The target is a eukaryotic peptidyl-prolyl cis-trans isomerase, an enzyme that speeds the rotation of peptide bonds preceding proline.

Target sequence: MLFFLLISLASSLHNNATITHKTYFDIDIDGQDAGRIVFGLFGKVVPKTVENFRGLCTGEYGYSADLSKMHYEGTRIFRAMPDFLIQGGDFINNDGSGGESIYVRKFLDENFDISHKGKGMLSMANSGPNSNNSQFFITLTEALGLDFKYVAFGEVIEGIEVVEKIAGLGDDDGHVSKKVVIRKSGELNNI

Its site combines strand residues, including Arg79, Met81 and Phe84, with loops around Gly96, Ser127 and Glu142 and an acidic stretch from Asp171 to Asp173. The binder is a helical miniprotein of 65 residues, so every residue numbered above 65 belongs to the target.

Starting binder: MTSEEFKELQKNGTKEEIQDYVKDLRLDMAELIAAYFENKKAQGAELSEFEENRLAALKAYIAAQ

Co-folded model of the target and the binder:
Amino acid sequence: MLFFLLISLASSLHNNATITHKTYFDIDIDGQDAGRIVFGLFGKVVPKTVENFRGLCTGEYGYSADLSKMHYEGTRIFRAMPDFLIQGGDFINNDGSGGESIYVRKFLDENFDISHKGKGMLSMANSGPNSNNSQFFITLTEALGLDFKYVAFGEVIEGIEVVEKIAGLGDDDGHVSKKVVIRKSGELNNI
Amino acid sequence: MTSEEFKELQKNGTKEEIQDYVKDLRLDMAELIAAYFENKKAQGAELSEFEENRLAALKAYIAAQ
């Protein structure tokens, strides 16, 4: 009885990975408050990937070598594809062409142990093997074809309806029909 | 490409116009759009003729990189 309770409390919503950190985005759509998304991050499975995302949520690592603030706050969700994913985290160009990690430029694919097996998976976008920077996506559906290509590192634990609203603004070319801004981002201290 | 230009491509685009559009994509974007349609097929959706032509062009472009 107690053994099963301990396993259950350690489980994530979509994977049997322990949530070690919580972060959030407060979303504006066309300047109107659309609500909060809260992420649970899998810091025991992918500690380097989690630290990068966590630090970009808080902004605590300061400025890139190119003097861009390394912070998700104030940046856009610049890509959305209906019933598939939304994408953000390009604090340099806000269009998918830029971004930088806290480790300077890019970092290696840490591992592929976490599957894209459901809605609300948080994963690193990339431009090929070992090219993680700051860009991330959030799934709206099971997308197992992304496994072994993109490093999943967390999940949405609150506010999936905000993610769904953003995805509904997208099209098959990834255009977002309204301006979606991460008005505020940070870390929640109550794990 | 704007959302209106994309709608026009969907409606009236020739195979050559679709190939020209794909050649201007960054590789990461091409791979993501290809994954989008592959995931739709994996979930049992039938792609339109435009969508199949676009996916074929994307796959050819990706393979050439």

All structures here are models, and every effect on binding is computed from them rather than measured. Each mutant is built on and compared with the incumbent, the best design so far.

Problem: Ile33, in the binder's third helix, only grazes the target's Met81, Asp172 and Asp173. What does I33R do?

Solution: Predicted affinity decreases sharply, and the mutant cannot be placed reliably on the target. Nearby aspartates might seem to invite arginine, but a long, charged side chain may fit poorly where a compact, nonpolar one sat.

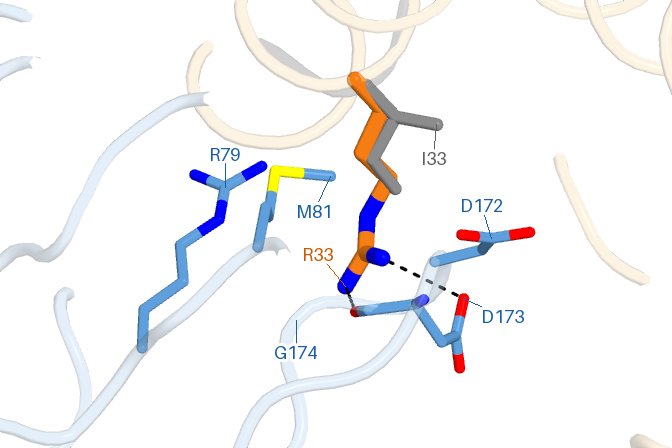
I33R beside the target's Arg79, Met81, Asp172 and Asp173, with the old side chain gray, the new one orange and target residues blue. Only one of the repeated predictions is pictured each time, with dashes for its possible hydrogen bonds; a bond that most other predictions lack is treated as absent in the text.

Problem: Gln10, in the first helix, makes marginal contact with the target's Asp172. How does Q10Y fare?

Solution: The mutation is computed to be unfavorable. Tyrosine is just as peripheral as glutamine, so the contacts offer no explanation.

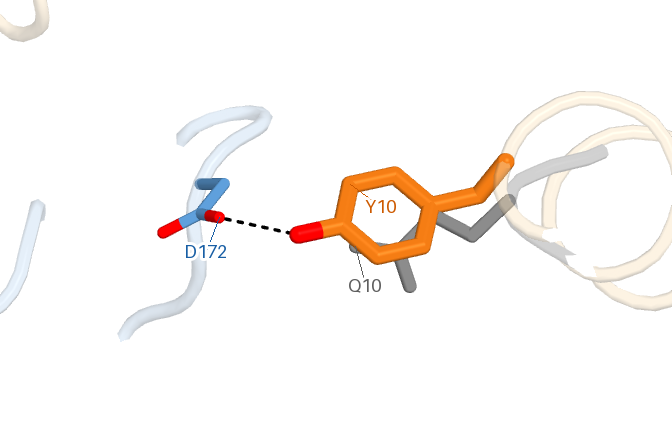
Q10Y near the target's Asp172.

Problem: The binder's loop residue Arg26 hydrogen-bonds to the Gly96 backbone and rests against Ser97, though it lies near the like-charged Arg79. Asp28, in the third helix, touches Ser127. What follows from R26M+D28I?

Solution: Predicted affinity decreases greatly, and no dependable binding arrangement emerges. Nonpolar side chains probably suit these polar loops badly, and methionine cannot reproduce arginine's hydrogen bond, but either mutation could be responsible.

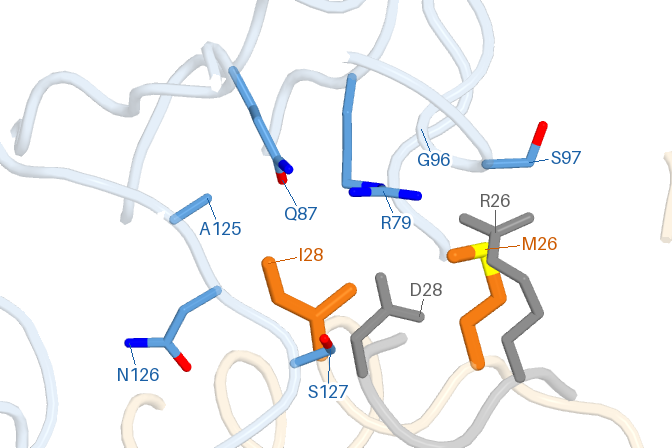
R26M+D28I among the target's Arg79, Gly96, Ser97 and Ser127.

Problem: Lys40, in the third helix, just brushes the target's Asp172. What happens with K40F?

Solution: This is computed to be strongly unfavorable, leaving the binder's position uncertain. So faint a contact explains little, although losing a positive charge near an acidic loop may matter.

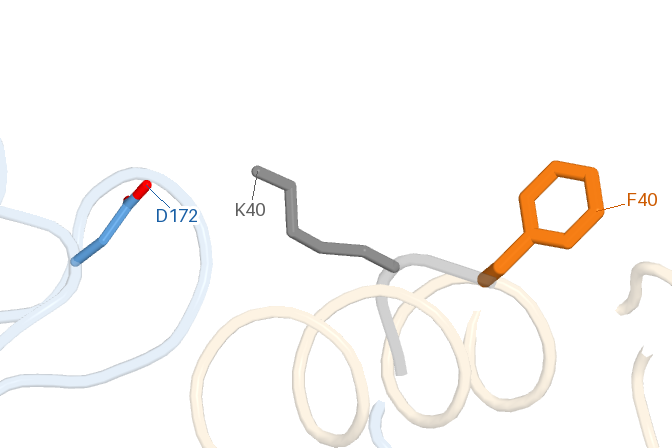
K40F near the target's Asp172, with the mutant laid onto the incumbent's pose.

Problem: Gln10 and Ile33 both skirt the target's Asp172, and Ile33 also borders Met81 and Asp173. What is the effect of Q10N+I33K?

Solution: There is a large decrease in predicted affinity, with no trustworthy model of the complex. Lysine may share arginine's difficulty at position 33, though Q10N could contribute.

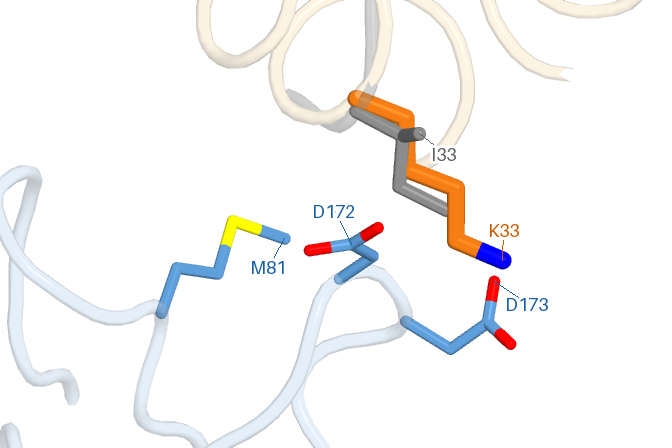
I33K beside the target's Met81, Asp172 and Asp173.

Problem: Ile33 lies at the fringe of Met81 and the target's acidic loop. How does I33H compare with the incumbent?

Solution: It is computed to be highly unfavorable. Histidine does settle against Met81 and Asp173, and hydrogen-bonds to the Asp173 backbone. Farther along the helix, however, the binder's Asn39 loses its hold on Glu142 and Ala143. A polar ring here may shift the helix, making local gains at a cost elsewhere.

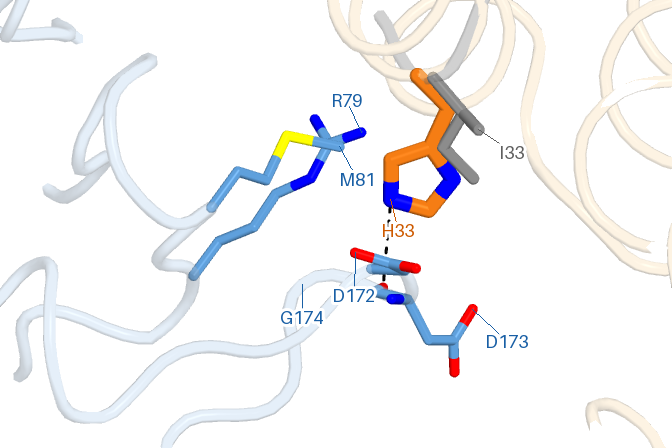
I33H with the target's Arg79, Met81, Asp172 and Asp173.

Problem: Asp28 touches the target's Ser127. Tyr36, in the middle of the third helix, lies against Met81, Phe84 and Asp172 and hydrogen-bonds to that aspartate. What does D28N+Y36G do?

Solution: Predicted affinity decreases steeply, and the models give no clear placement. Glycine removes the ring covering a nonpolar patch and tends to destabilize helices, making it the likelier cause, although D28N is not tested separately.

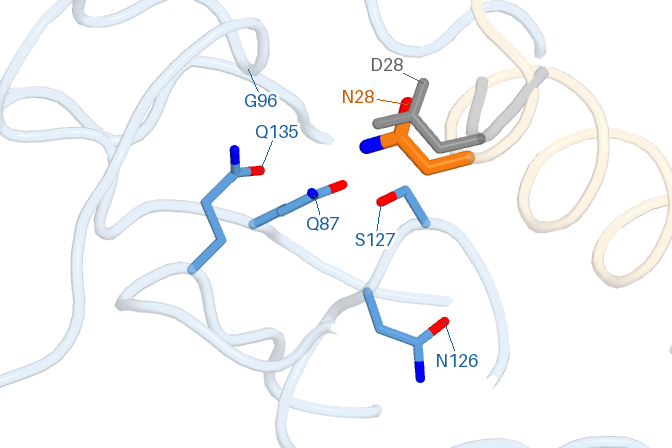
D28N near the target's Gly96, Asn126 and Ser127.

Problem: Asn39, in the third helix, nestles against the target's Phe84 and Ala143 and hydrogen-bonds to the Glu142 backbone. What comes of N39S?

Solution: The change is computed to be unfavorable. Serine keeps no consistent contact with the target, while the binder's Tyr36 lets go of Asp172 and its Gln43 loses a hydrogen bond to Thr141. Serine is probably too short to span the gap that asparagine bridges.

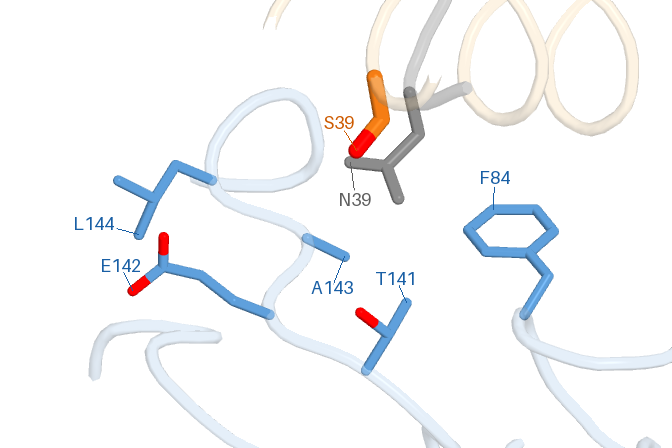
N39S facing the target's Phe84, Thr141, Glu142 and Ala143.

Problem: Phe37, also in the third helix, has only a glancing contact with the target's Asp172. How does F37Y fare?

Solution: Predicted affinity increases, and F37Y is carried forward in a new incumbent. Tyrosine remains at the margin, and the hydrogen bond from the binder's Gln43 to Thr141 disappears, so the contacts do not account for the gain. A hydroxyl may simply suit this polar edge.

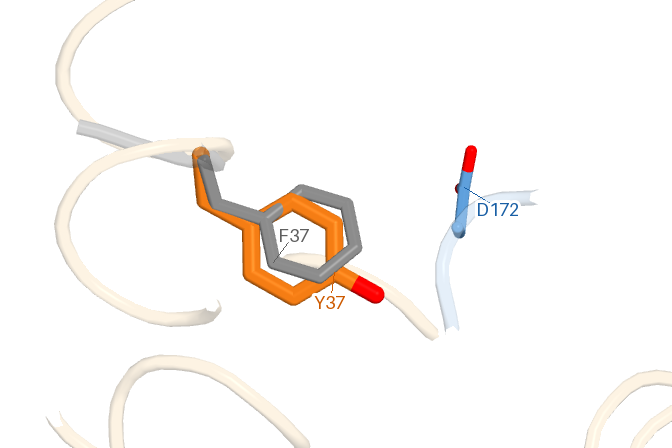
F37Y near the target's Asp172.

Problem: Asn39 bonds to the Glu142 backbone beside Phe84 and Ala143. Arg54, in the binder's fourth helix, hydrogen-bonds to the Asp172 backbone and forms a salt bridge with Asp173. What is the result of N39I+R54K?

Solution: The pair is computed to be unfavorable. Isoleucine preserves the packing and lysine the salt bridge, but both backbone hydrogen bonds vanish, as does the one from the binder's Gln43 to Glu142. Keeping bulk and charge is apparently not enough, though the loss cannot be assigned to either mutation.

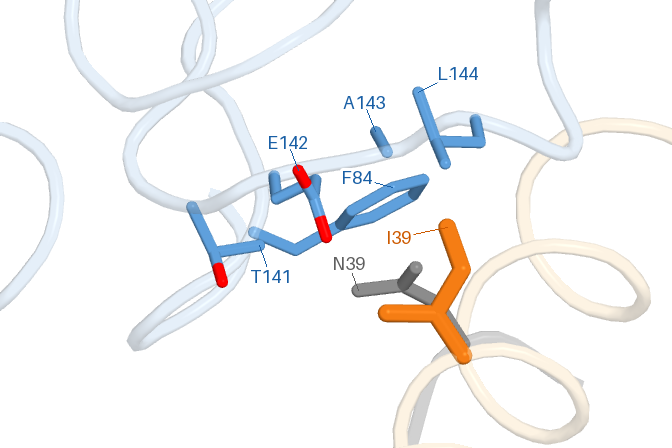
N39I facing the target's Phe84, Glu142 and Ala143.

Problem: With Tyr37 in place, Ile33 still only skims the target's Met81, Asp172 and Asp173. What does I33R do in this background?

Solution: Once again, predicted affinity decreases sharply. This time arginine is modelled against Asp173, with a salt bridge and a hydrogen bond to its backbone, while the binder's Leu32 leaves Met81 and gains Tyr150. These attractive contacts do not explain the result. Isoleucine may support the binder's fold or seating in a way that polar replacements cannot.

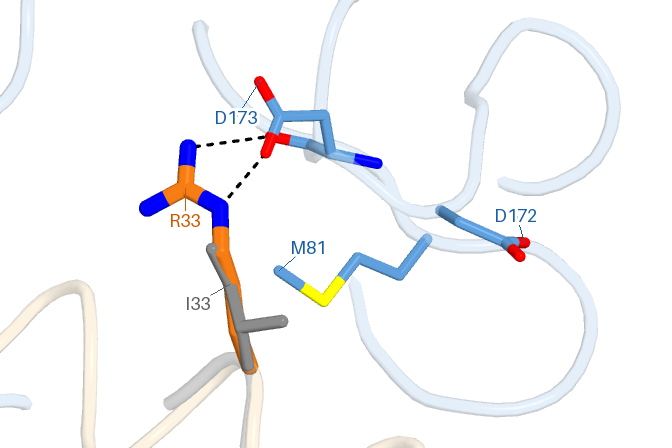
I33R beside the target's Met81, Asp172 and Asp173.

Problem: Arg26 hydrogen-bonds to the target's backbone at Gly96, and Asn39 does so at Glu142 while touching Phe84 and Ala143. What happens with R26F+N39E?

Solution: The combination is computed to be very unfavorable. Phenylalanine finds no lasting partner, and glutamate retains only Ala143. Neither side chain normally donates a hydrogen bond, so the binder plausibly loses anchors on opposite sides of the site.

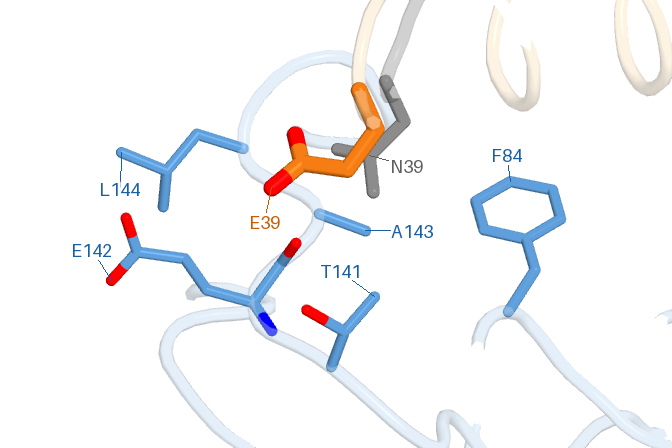
N39E facing the target's Phe84, Glu142 and Ala143.

Problem: The backbone of the binder's Met1 hydrogen-bonds to His175, while Tyr36 covers Met81 and Phe84 and bonds to Asp172. How does M1N+Y36L fare?

Solution: A large decrease in predicted affinity follows, and the docking becomes unreliable. A backbone bond need not depend on the side chain, so suspicion falls mainly on leucine, which lacks the reach and flat face of a ring. M1N is not excluded, however.

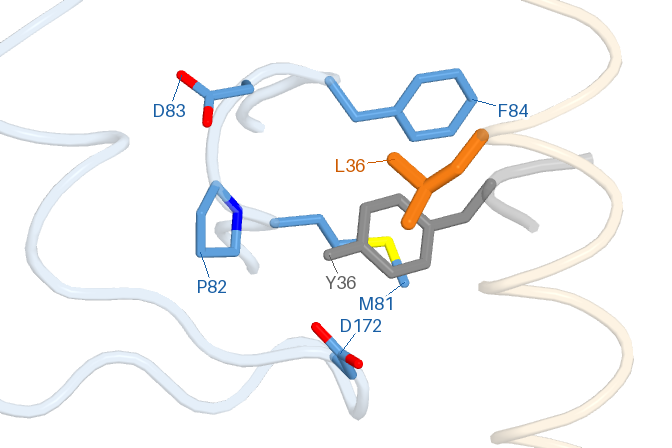
Y36L near the target's Met81, Phe84 and Asp172, with the mutant laid onto the incumbent's pose.

Problem: Met29, in the third helix, leans on the target's Arg79. Tyr36 contacts Met81 and Phe84 and hydrogen-bonds to Asp172. What does M29E+Y36F do?

Solution: This pair is computed to be favorable, and both mutations join F37Y in the incumbent. Glutamate forms a salt bridge with Arg79. Phenylalanine gives up the hydrogen bond but stays against Met81, Phe84 and Asp172. The binder's Ala35 now meets Phe84, while its Leu32 slips off Met81. Charge pairing with the ring preserved is a plausible explanation, but neither mutation can be credited alone.

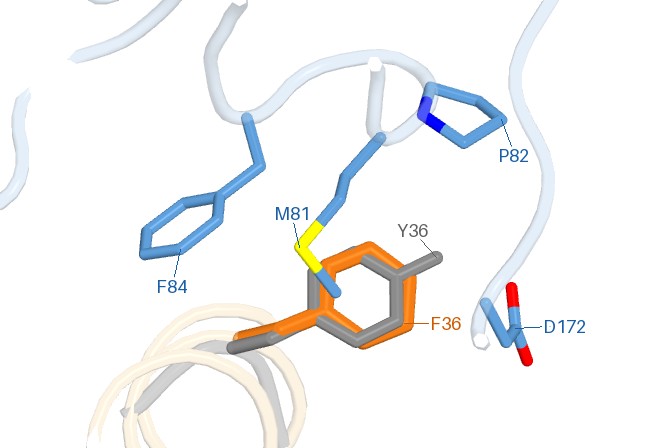
Y36F against the target's Met81, Phe84 and Asp172.

Problem: In this incumbent, the third helix sets Leu32 against the target's Tyr150 and Ile33 against Met81. What follows from L32Y+I33V?

Solution: Predicted affinity decreases greatly, with no convincing bound structure. Tyrosine may crowd the space that leucine fills, valine may leave a gap beside Met81, or both.

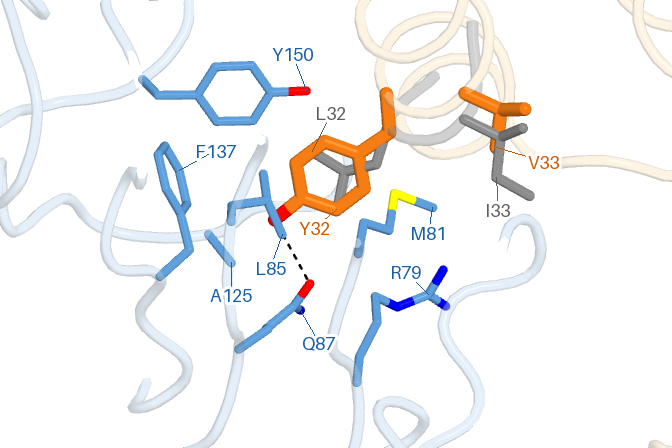
L32Y+I33V among the target's Arg79, Met81, Leu85 and Tyr150.

Problem: Phe6, in the first helix, lies along the target's Asp171, Asp172 and Asp173. Arg26 fits against Gly96 and Ser97 and bonds to the Gly96 backbone. What is the effect of F6M+R26Y?

Solution: It is computed to be strongly unfavorable. Methionine hardly reaches Asp173, tyrosine keeps only Ser97, and the binder's Ser3 no longer rests on His175. Escaping the like charge of Arg79 apparently fails to offset the weaker hold on these loops.

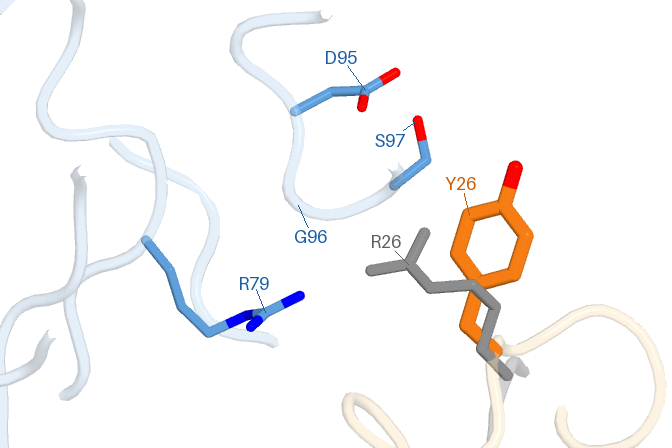
R26Y near the target's Arg79, Gly96 and Ser97.

Problem: Thr2, in the binder's opening loop, is in faint contact with His175. Asn39 still engages Phe84, Ala143 and the Glu142 backbone. How does T2I+N39V compare?

Solution: Predicted affinity decreases. Ile2 stays peripheral, and Ser3 loses its packing with His175. Valine touches Phe84 and Ala143 but cannot bond to Glu142, and the binder's Gln43 switches its hydrogen bond from Glu142 to Thr141. The echo of N39I suggests that asparagine's amide matters, though T2I may contribute.

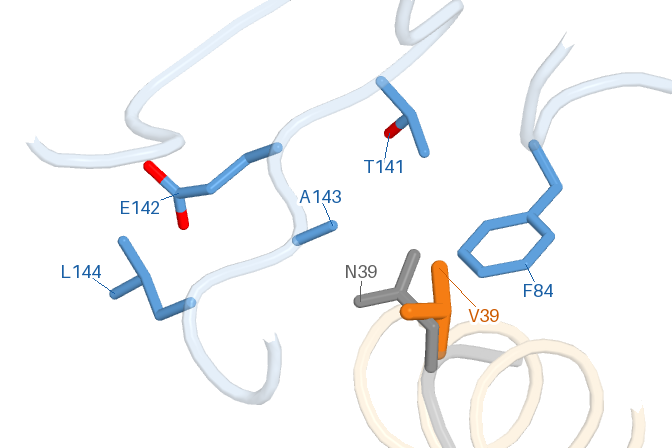
N39V facing the target's Phe84, Thr141, Glu142 and Ala143.

Problem: Phe36 sits against the target's Met81, Phe84 and Asp172. Glu51, in the fourth helix, is close to the like-charged Asp172. What comes of F36K+E51H?

Solution: The mutant is computed to be highly unfavorable. Yet lysine still touches Met81 and Phe84 and gains a salt bridge and a backbone hydrogen bond with Asp172, to which the binder's His51 and Tyr37 also bond. Ser3 again loses its packing with His175. The new polar contacts may not repay the cost of replacing an aromatic ring with a charge on a nonpolar patch, although E51H is not tested alone.

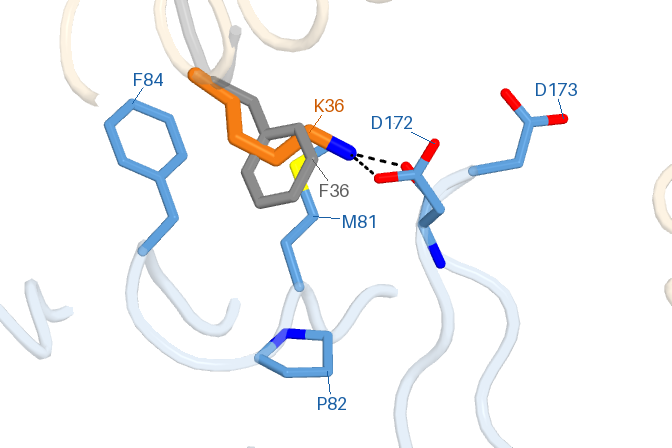
F36K against the target's Met81, Phe84 and Asp172.

The best design overall carries M29E+Y36F+F37Y. Its predicted affinity is far higher than that of the starting binder, and its interface is modelled with confidence.

Final binder: MTSEEFKELQKNGTKEEIQDYVKDLRLDEAELIAAFYENKKAQGAELSEFEENRLAALKAYIAAQ

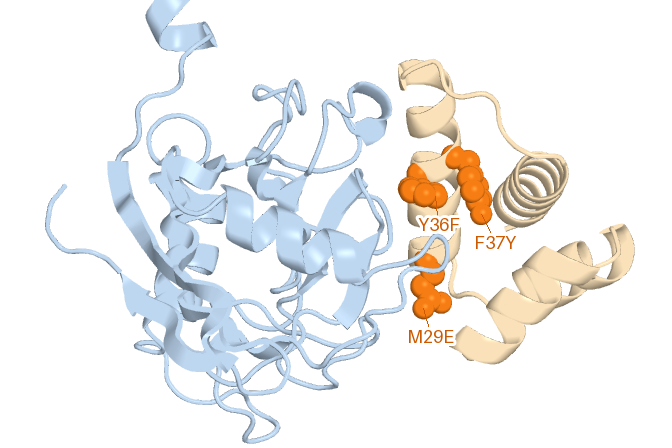
The final complex, with the target pale blue, the binder pale orange and the side chains that differ from the start as orange spheres.

The predictions favor a binder whose third helix lays a nonpolar face across the target's Met81, Phe84 and Tyr150, using Leu32, Ile33, Ala35 and an aromatic ring at position 36. Beside that face they favor glutamate at 29, paired with Arg79, and tyrosine at 37. The evidence for Glu29 and Phe36 comes only from their joint introduction.

Around this core, the favored design grips the target's backbone with hydrogen-bond donors: Arg26 at Gly96, Asn39 and Gln43 at Glu142, and Arg54 at Asp172, with a salt bridge to Asp173 as well. Phe6 covers the acidic loop. Among these positions, only 39 is tested by a single mutation.

The predictions argue against polar or positive side chains at 33, replacing Lys40 with phenylalanine, and shortening Asn39. With less certainty, they also discourage giving up the ring at 36 or the donors at 26 and 39. The target's aspartates readily offer new salt bridges, but the mutants that form them at the expense of the nonpolar face have much lower predicted affinity.